Tuning a two-helix minibinder against SecB

The target is preprotein translocase subunit SecB, a chaperone that keeps newly made proteins unfolded for export. The site is a long surface built mostly from helices, with loops at either end.

Target sequence: MKESYIQLISDRIKKFSFEFDDTLINEPFQPELKIEAIQKFKEKIANTPYNCILGLNIKLIFKKGRKHLLKLEMRIEGEFMGHPEMEEYEFRVLVINSGIINLFQIARAKILSISSQFGFTQPIYLPLMDITDFIKEEREKALKNLEE

Starting binder, 94 residues: SFDFLLRLLEQQNEENLRNLDASEEADLRRAREEYEASEGSDLSEEERREKYEAQKAIFRADYEQIANAARENYEVVKAHVERQQRKQEAKERQ

Modelled complex:
């Protein structure tokens, strides 16, 4: 088995709110997704693992006319560690590259699990997005901050 | 070194794709369990089957798009790292 140089140590929900109209329980719908990322890199201490807190702020909204029939907000954070053998540039490239996908998958699973508990006949899914452009922007931010 | 980073990126891509496959399998299993648990509901068998097939199709399409995005992202990051490697090599020749 291969050991990963980047490891997700823990994840947790920092914020969750969910409001919906009962008319949606038995009908299909597709919410709109709004997503933002948070990056918190700790200063490296020699001979210790790298550490980064990545977060996603996720909003799902479904409207009919002017009425919001569904509003879901989730802030999820993950603590990632990197092998001390790496250079900091390597850590930042790798943790952004995989950490956002990992957190998105975890958030998707949590939303599915929570929504099923409210009796929805169709699970609530995160809509498709262009995650490649999202990750590219976050990588650029992480590397720019390293140069400062 | 940039060669080291490129090796780690490749390993990371392989791990990501394996994890997505495992997650898809878990979601499809959950969908089957939900279908079986809905026996005796107010829905007809045809309605239950339609919802189950729709749910499976959604999972399959979703995971395919995430996997494609992961593959595309890997190629973009790899190209970025290779450009940085070439810049460093050119600088060292001066």
């Amino acid at each position: 088995m291969k050991e990963s140089y980047i490891q997700l140590i823990s994840d947790r929900i920092k914020k969750f709110s969910f409001e919906f109209d009962d008319t949606l329980i038995n009908e299909p719908f597709q919410p709109e997704l709004k997503i933002e990322a948070i990056q918190k890199f700790k200063e490296k201490i020699a001979n210790t693992p790298y550490n980064c807190i990545l977060g996603l702020n996720i909003k799902l909204i479904f409207k009919k006319g002017r009425k919001h029939l569904l509003k879901l907000e989730m802030r999820i954070e993950g603590e990632f560690m990197g092998h001390p053998e790496m250079e900091e540039y390597e850590f930042r490239v790798l943790v952004i590259n995989s950490g956002i996908i990992n957190l998105f998958q975890i958030a998707r699973a949590k939303i599915l699990s929570i929504s099923s508990q409210f009796g929805f006949t169709q699970p609530i899914y995160l809509p498709l997005m262009d995650i490649t452009d999202f990750i590219k922007e976050e990588r650029e931010k992480a590397l720019k901050n390293l140069e400062e | 070194s940039f060669d080291f980073l490129l090796r780690l990126l490749e390993q990371q891509n392989e791990e990501n794709l394996r994890n997505l496959d495992a997650s898809e399998e878990a979601d499809l299993r959950r969908a089957r369990e939900e279908y079986e648990a809905s026996e005796g509901s107010d829905l007809s068998e045809e309605e239950r089957r339609e919802k189950y097939e729709a749910q499976k199709a959604i999972f399959r399409a979703d995971y395919e798009q995430i996997a494609n995005a992961a593959r595309e992202n890997y190629e973009v990051v790899k190209a970025h790292v290779e450009r940085q490697q070439r810049k460093q090599e050119a600088k060292e020749r001066q």

The binder's first helix lays F4, L5, L8 and L9 across a patch around target Y5, E90 and L94, while its Q12 hydrogen-bonds to target N97 and S98. Further along, binder D27 and D62, one from each helix, form salt bridges with target R108. The second helix runs back past target Y125, L128 and T132.

All structures and binding outcomes here come from a structure prediction model, not from measurement. Each trial mutates the binder and is compared with the parent, the best design so far.

Trial 1. Compared with the parent, the binder carrying Q65A shows essentially no change in predicted affinity. The glutamine, on the second helix, rests against target L128, which alanine only grazes. That contact seems to be worth little, and the parent stays.

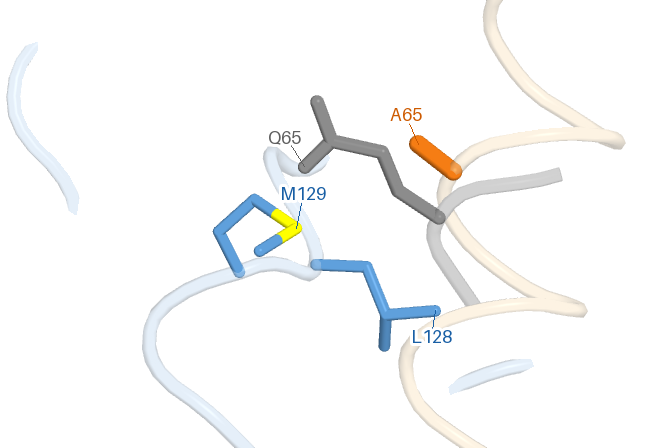
Q65A beside target L128 and M129, with the old side chain in gray, the new one in orange and target residues in blue. These views use one predicted model apiece and draw its polar contacts as dashes; a bond that most other predictions lack is treated as absent in the text.

Trial 2. Predicted affinity after L9F: sharply reduced. The first-helix leucine sits against target L94, and with phenylalanine there the binder cannot be placed reliably. A rigid ring may be too bulky for this spot, though there is no trustworthy structure to confirm it.

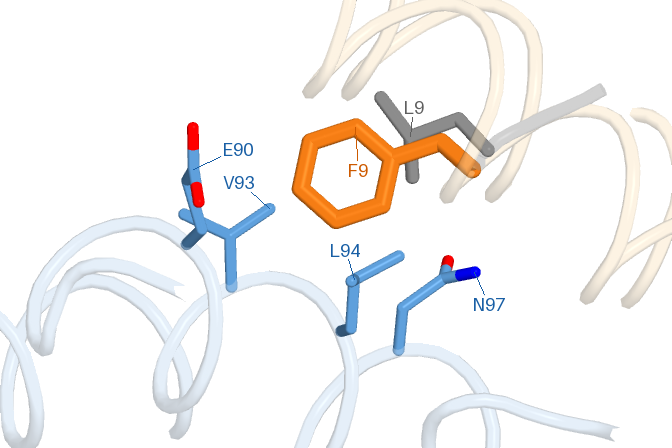
L9F overlaid on the parent's pose, near target E90, V93, L94 and N97.

Trial 3. Here's the takeaway for I58L: predicted binding holds steady. Isoleucine, on the second helix, leans on Y125 in a target loop, while leucine just brushes that residue and target Q122. Moving the branch in a side chain of the same size apparently offers nothing, so the mutation is dropped.

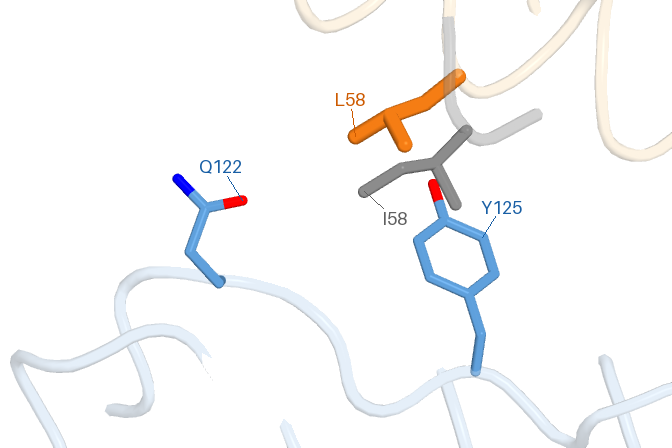
I58L beside target Q122 and Y125.

Trial 4. Relative to the parent, the binder carrying I58W shows a gain in predicted affinity. Tryptophan keeps the contact with target Y125 and also settles against target Q122. Its broad ring probably covers more of this loop than isoleucine or leucine can. This variant becomes the parent.

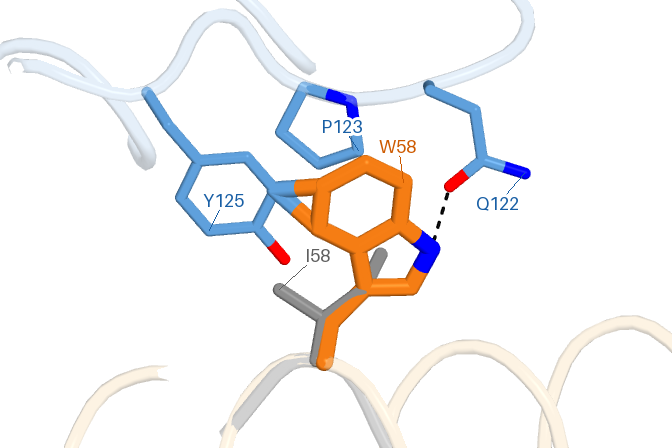
I58W with target Q122, P123 and Y125, the old binder overlaid on the new pose.

Trial 5. Predicted affinity after Q65A, now alongside binder W58: about the same. This time alanine stays in contact with target L128, just as glutamine does. The long polar side chain again looks dispensable, but removing it brings no gain and the parent stands.

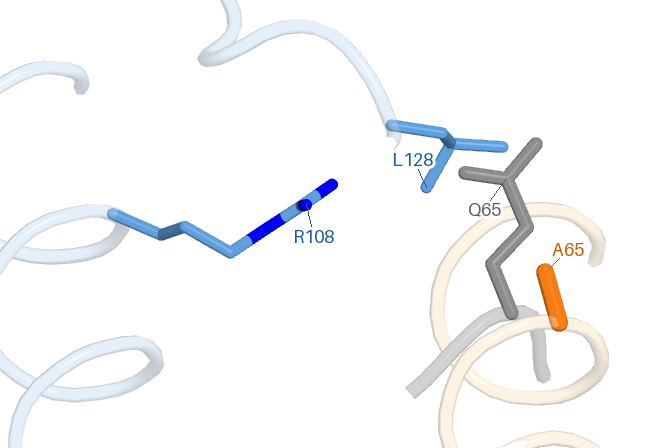
Q65A with target R108 and L128.

Trial 6. The takeaway for Q84L is that modelled binding deteriorates. Late in the second helix, glutamine hardly reaches target Y89, whereas leucine presses against it. Some contacts appear elsewhere, but binder S1, F2 and L5 lose theirs with target E90, Y89 and V93, respectively. The leucine may win its contact at the first helix's expense.

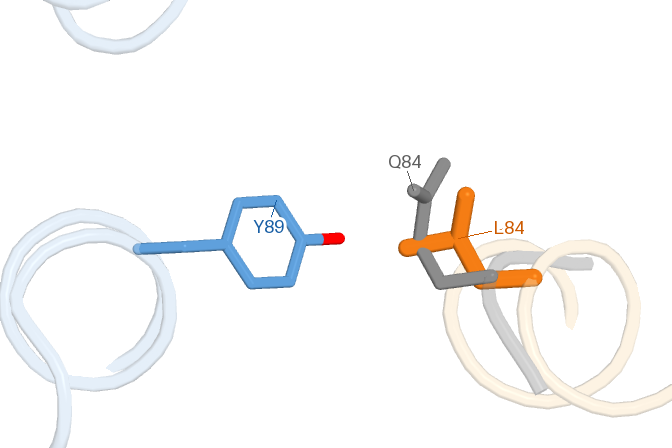
Q84L beside target Y89, the old binder overlaid on the new pose.

Trial 7. Against the parent, the binder carrying F2Y, L8F, H80Y and Q84M shows a large loss of predicted affinity. In the parent, binder F2 meets target Y89, L8 meets target Y5 and L94, H80 meets target R139, and Q84 skims target Y89. The variant has no dependable bound structure. Crowding at position 8 is plausible, but no single mutation can be blamed.

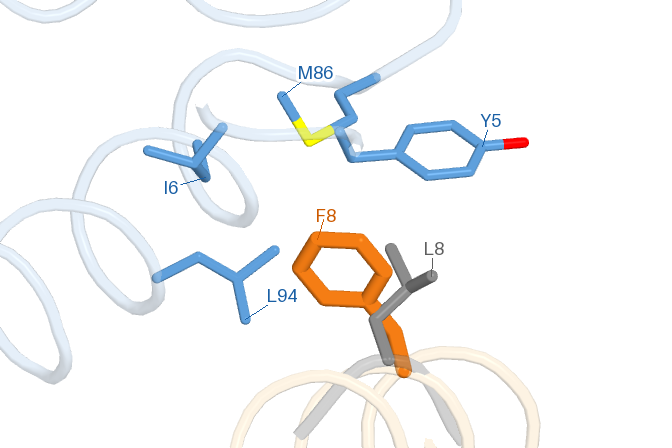
L8F overlaid on the parent's pose, among target Y5, I6, M86 and L94.

Trial 8. Predicted affinity after F2V, L5I, I66M and A70G: reduced. Binder V2 lets go of target Y89, and I5 only grazes target Y5 and E90, where leucine covered target Y89, E90, V93 and L94. On the second helix, M66 trades target R108 for I101, F104 and Q105, and G70 comes just within reach of target N97. The binder shifts, and its F4 loses its contacts too. Poorer first-helix packing is a likely cause, though the mutations are not separated.

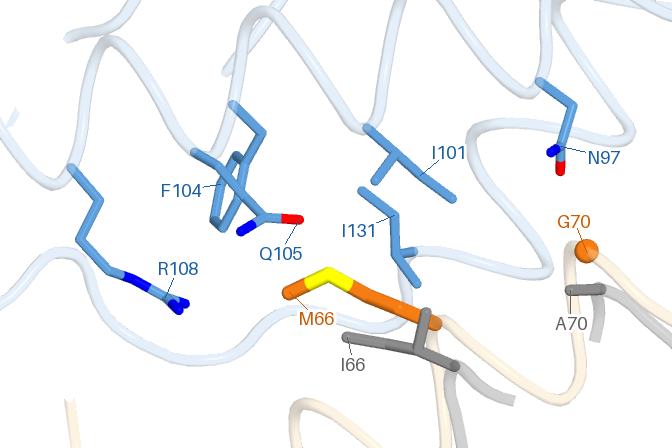
I66M and A70G with target N97, I101, F104, Q105, R108 and I131, the old binder overlaid on the new pose.

Trial 9. Here's the takeaway for Q12D: predicted binding weakens. The binder's glutamine hydrogen-bonds to target N97, S98 and the backbone of L94. Aspartate touches L94 but keeps only the bond to S98, and a new bond from binder N16 to that serine does not make up the difference. Aspartate is shorter and lacks glutamine's amide donor, which probably explains the broken network.

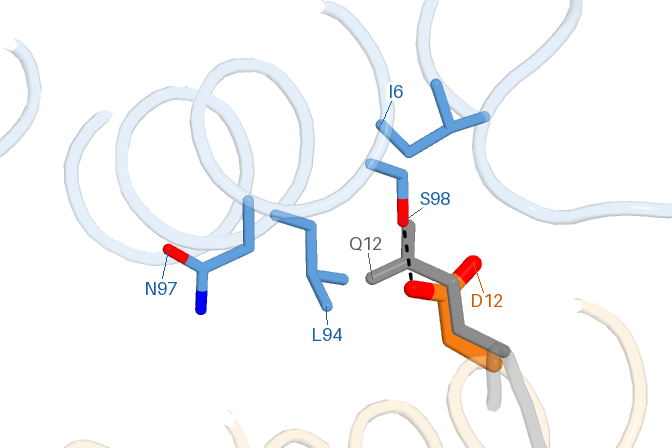
Q12D among target I6, L94, N97 and S98.

Trial 10. Compared with the parent, the binder carrying F4W, W58F, D62Q and Q65R shows a loss of predicted affinity. Binder W4 adds target M86 to its contacts, F58 keeps target Y125 but loses Q122, and R65 stays on target L128. Neutral Q62 gives up the salt bridge to target R108. That lost charge pair is a reasonable suspect, but any of the four could contribute.

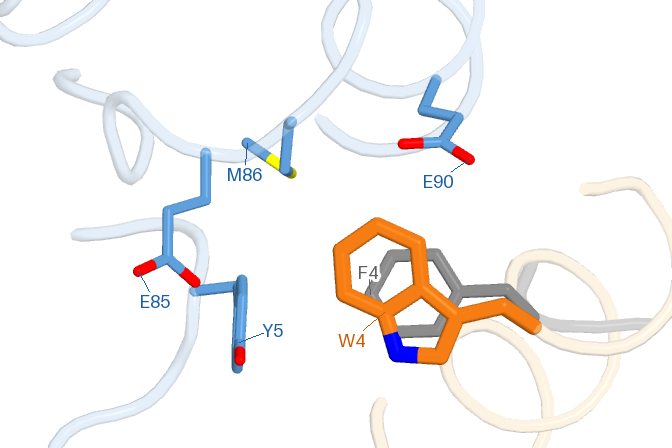
F4W with target Y5, E85, M86 and E90.

Trial 11. Expected affinity after S1M: essentially unchanged. At the binder's tip, a backbone hydrogen bond to target E90 gives way to packing against target E87, Y89 and E90. The exchange may be even, or a loose chain end may simply count for little. The parent keeps its serine.

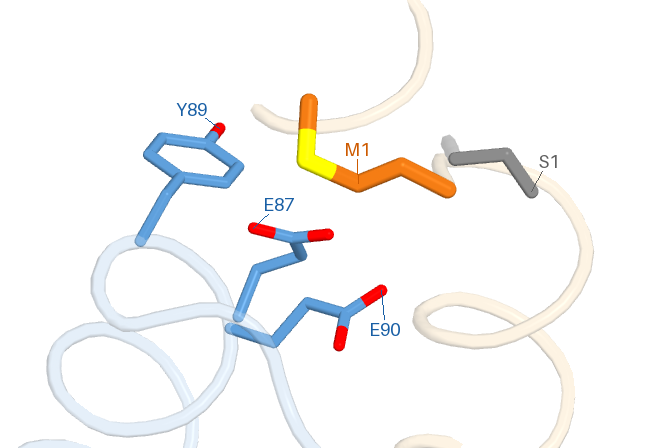
S1M beside target E87, Y89 and E90.

Trial 12. For N73V, the takeaway is that computed binding deteriorates. This second-helix asparagine hydrogen-bonds to target N97 and lies against target T132 and I135. Valine touches all three, plus target I101, but its side chain cannot hydrogen-bond. Binder F2 and L5 also slip off target Y89 and V93, so the cost could be local, distant or both.

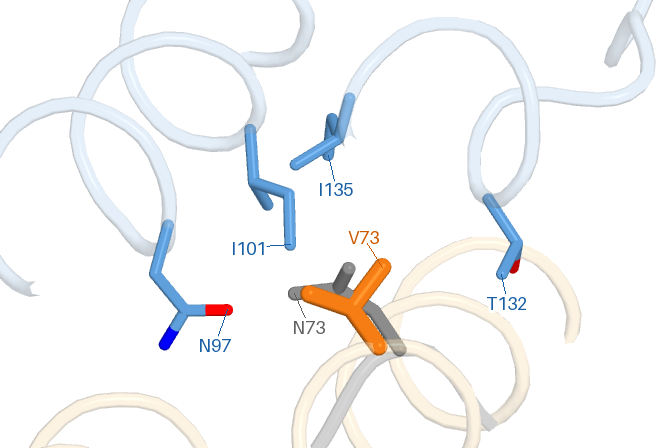
N73V among target N97, I101, T132 and I135.

Trial 13. Next to the parent, the binder carrying V77M shows a steep loss of predicted affinity. Valine, on the second helix, sits lightly by target V93, N97 and R139, while methionine makes fuller contact with V93 and R139. Meanwhile, binder L5 loses target V93, Q12 loses its bond to target S98, and V76 leaves target T132. The longer side chain may act as a wedge.

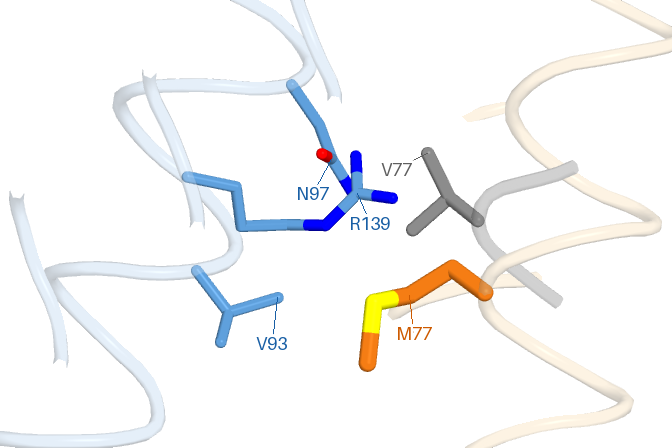
V77M with target V93, N97 and R139.

Trial 14. Predicted affinity after F4R: greatly improved. Phenylalanine lies against target Y5 and E90, whereas arginine forms a salt bridge with E90. The binder shifts, bringing its L9 onto target V93, Q12 onto target L94 and D62 onto target L128, while some contacts go, including the bond from binder N73 to target N97. With target E85 and E87 also nearby, a positive charge probably suits this acidic corner better than a ring. This variant becomes the parent.

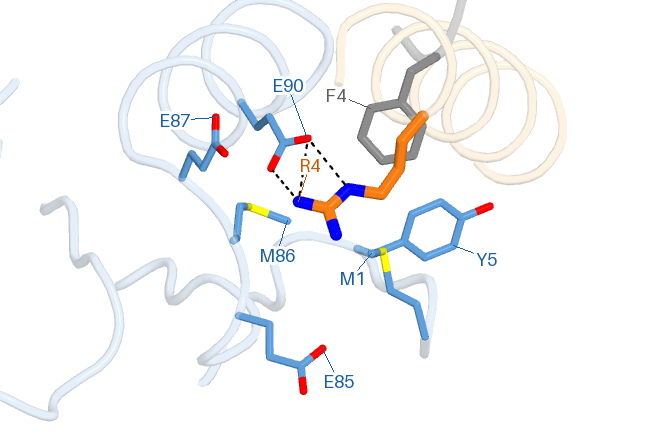
F4R with target M1, Y5, E85, M86, E87 and E90.

Trial 15. Here's the takeaway for Q84I: modelled binding holds steady. Like glutamine, isoleucine scarcely reaches target Y89, and a new contact between binder V77 and target R139 makes no evident difference. Neither this nor the earlier leucine suggests any benefit from a hydrophobic residue here, and Q84 stays.

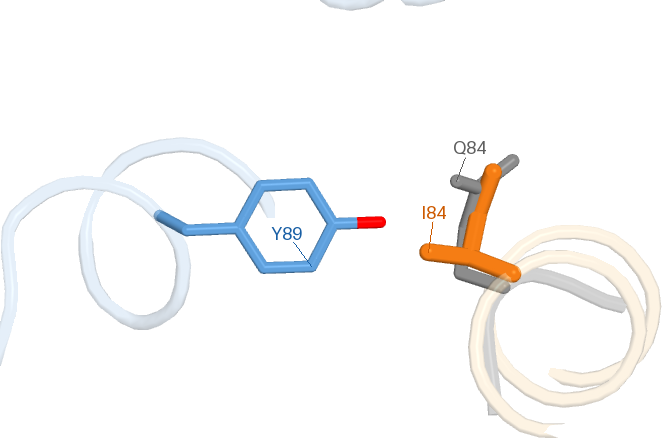
Q84I beside target Y89.

Trial 16. Compared with the parent, the binder carrying R4N, L9M, Q65M and V76Q shows a large loss of predicted affinity. No reliable placement emerges, so the new contacts are unknown. In the parent, binder R4 pairs with target E90, L9 nestles against target V93, L94 and N97, Q65 meets target L128, and V76 meets target R139. Earlier single mutations point to positions 4 and 9, but this trial cannot apportion the loss.

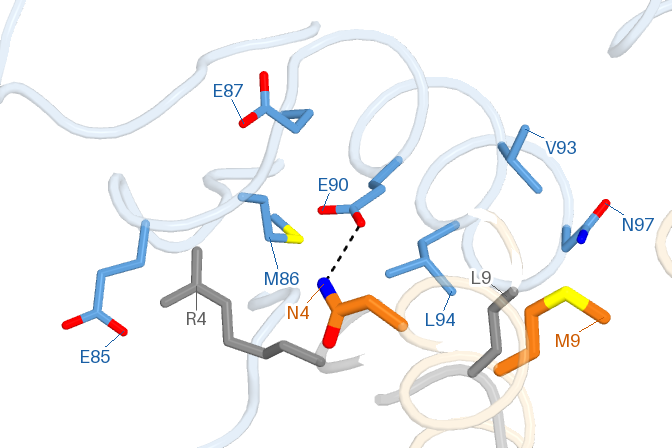
L9M and R4N overlaid on the parent's pose, with target E85, M86, E87, E90, V93, L94 and N97.

Trial 17. Predicted affinity after E34L, W58F, Q65A and I66F: improved. Binder L34 rests on target P123, which glutamate only brushed. Position 58 moves from target Y125 and L128 to P127, and position 65 from target L128 to M129. Where binder I66 met target F104, F66 spreads across target I101, Q105, L128, I131 and I135. Binder D62 loses its salt bridge to target R108 but gains a bond to the backbone of target L128. Filling a largely hydrophobic patch with F66 is an appealing explanation, though the credit belongs to the set. All four mutations are carried forward.

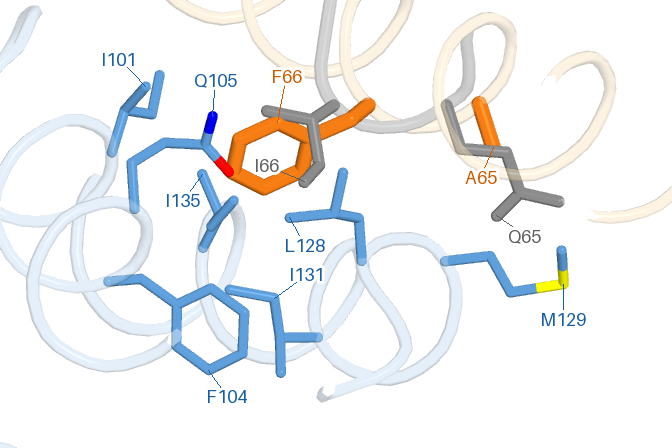
I66F and Q65A with target I101, F104, Q105, L128, M129, I131 and I135.

The best design overall is the one from trial 17. It differs from the start by F4R, E34L, I58F, Q65A and I66F, and is predicted to bind far better, with a confidently modelled interface.

Final binder: SFDRLLRLLEQQNEENLRNLDASEEADLRRARELYEASEGSDLSEEERREKYEAQKAFFRADYEAFANAARENYEVVKAHVERQQRKQEAKERQ

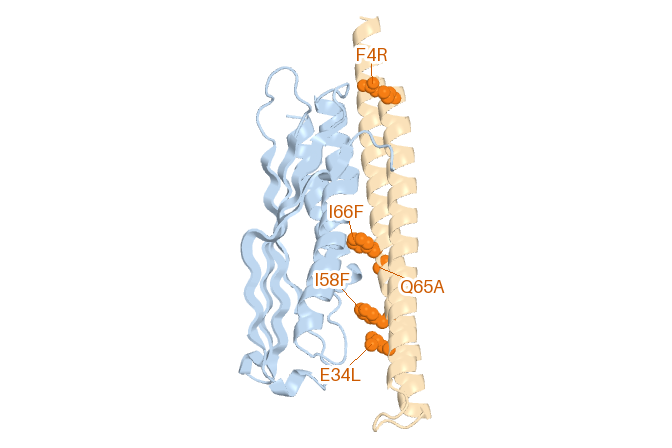
The whole final complex, with the target in pale blue, the binder in pale orange and side chains that differ from the start as orange spheres.

So what does SecB want from a binder? On the first helix, the predictions favor arginine at position 4, facing target E90, followed by leucines at 5, 8 and 9 around target L94. They favor glutamine at 12, long enough to bond with target L94, N97 and S98. The best design also keeps an acidic D27 opposite target R108.

Around the target's P123 to M129 stretch and the neighboring helices, the predictions favor hydrophobic coverage. Tryptophan at binder position 58 helps on its own, while L34, F58, A65 and F66 are supported as a group. Further along the second helix, they prefer a polar asparagine to valine at 73, and a compact valine to methionine at 77.

The changes to avoid, according to these predictions, are a ring at binder position 9, a short acid at 12, extra length at 77 and leucine at 84. The single mutations tried at 1 and 65 make little difference. Several variants gain a local contact yet fare worse as the first helix loses its grip near target Y89 and V93, so any added packing is best judged by what happens across the whole interface.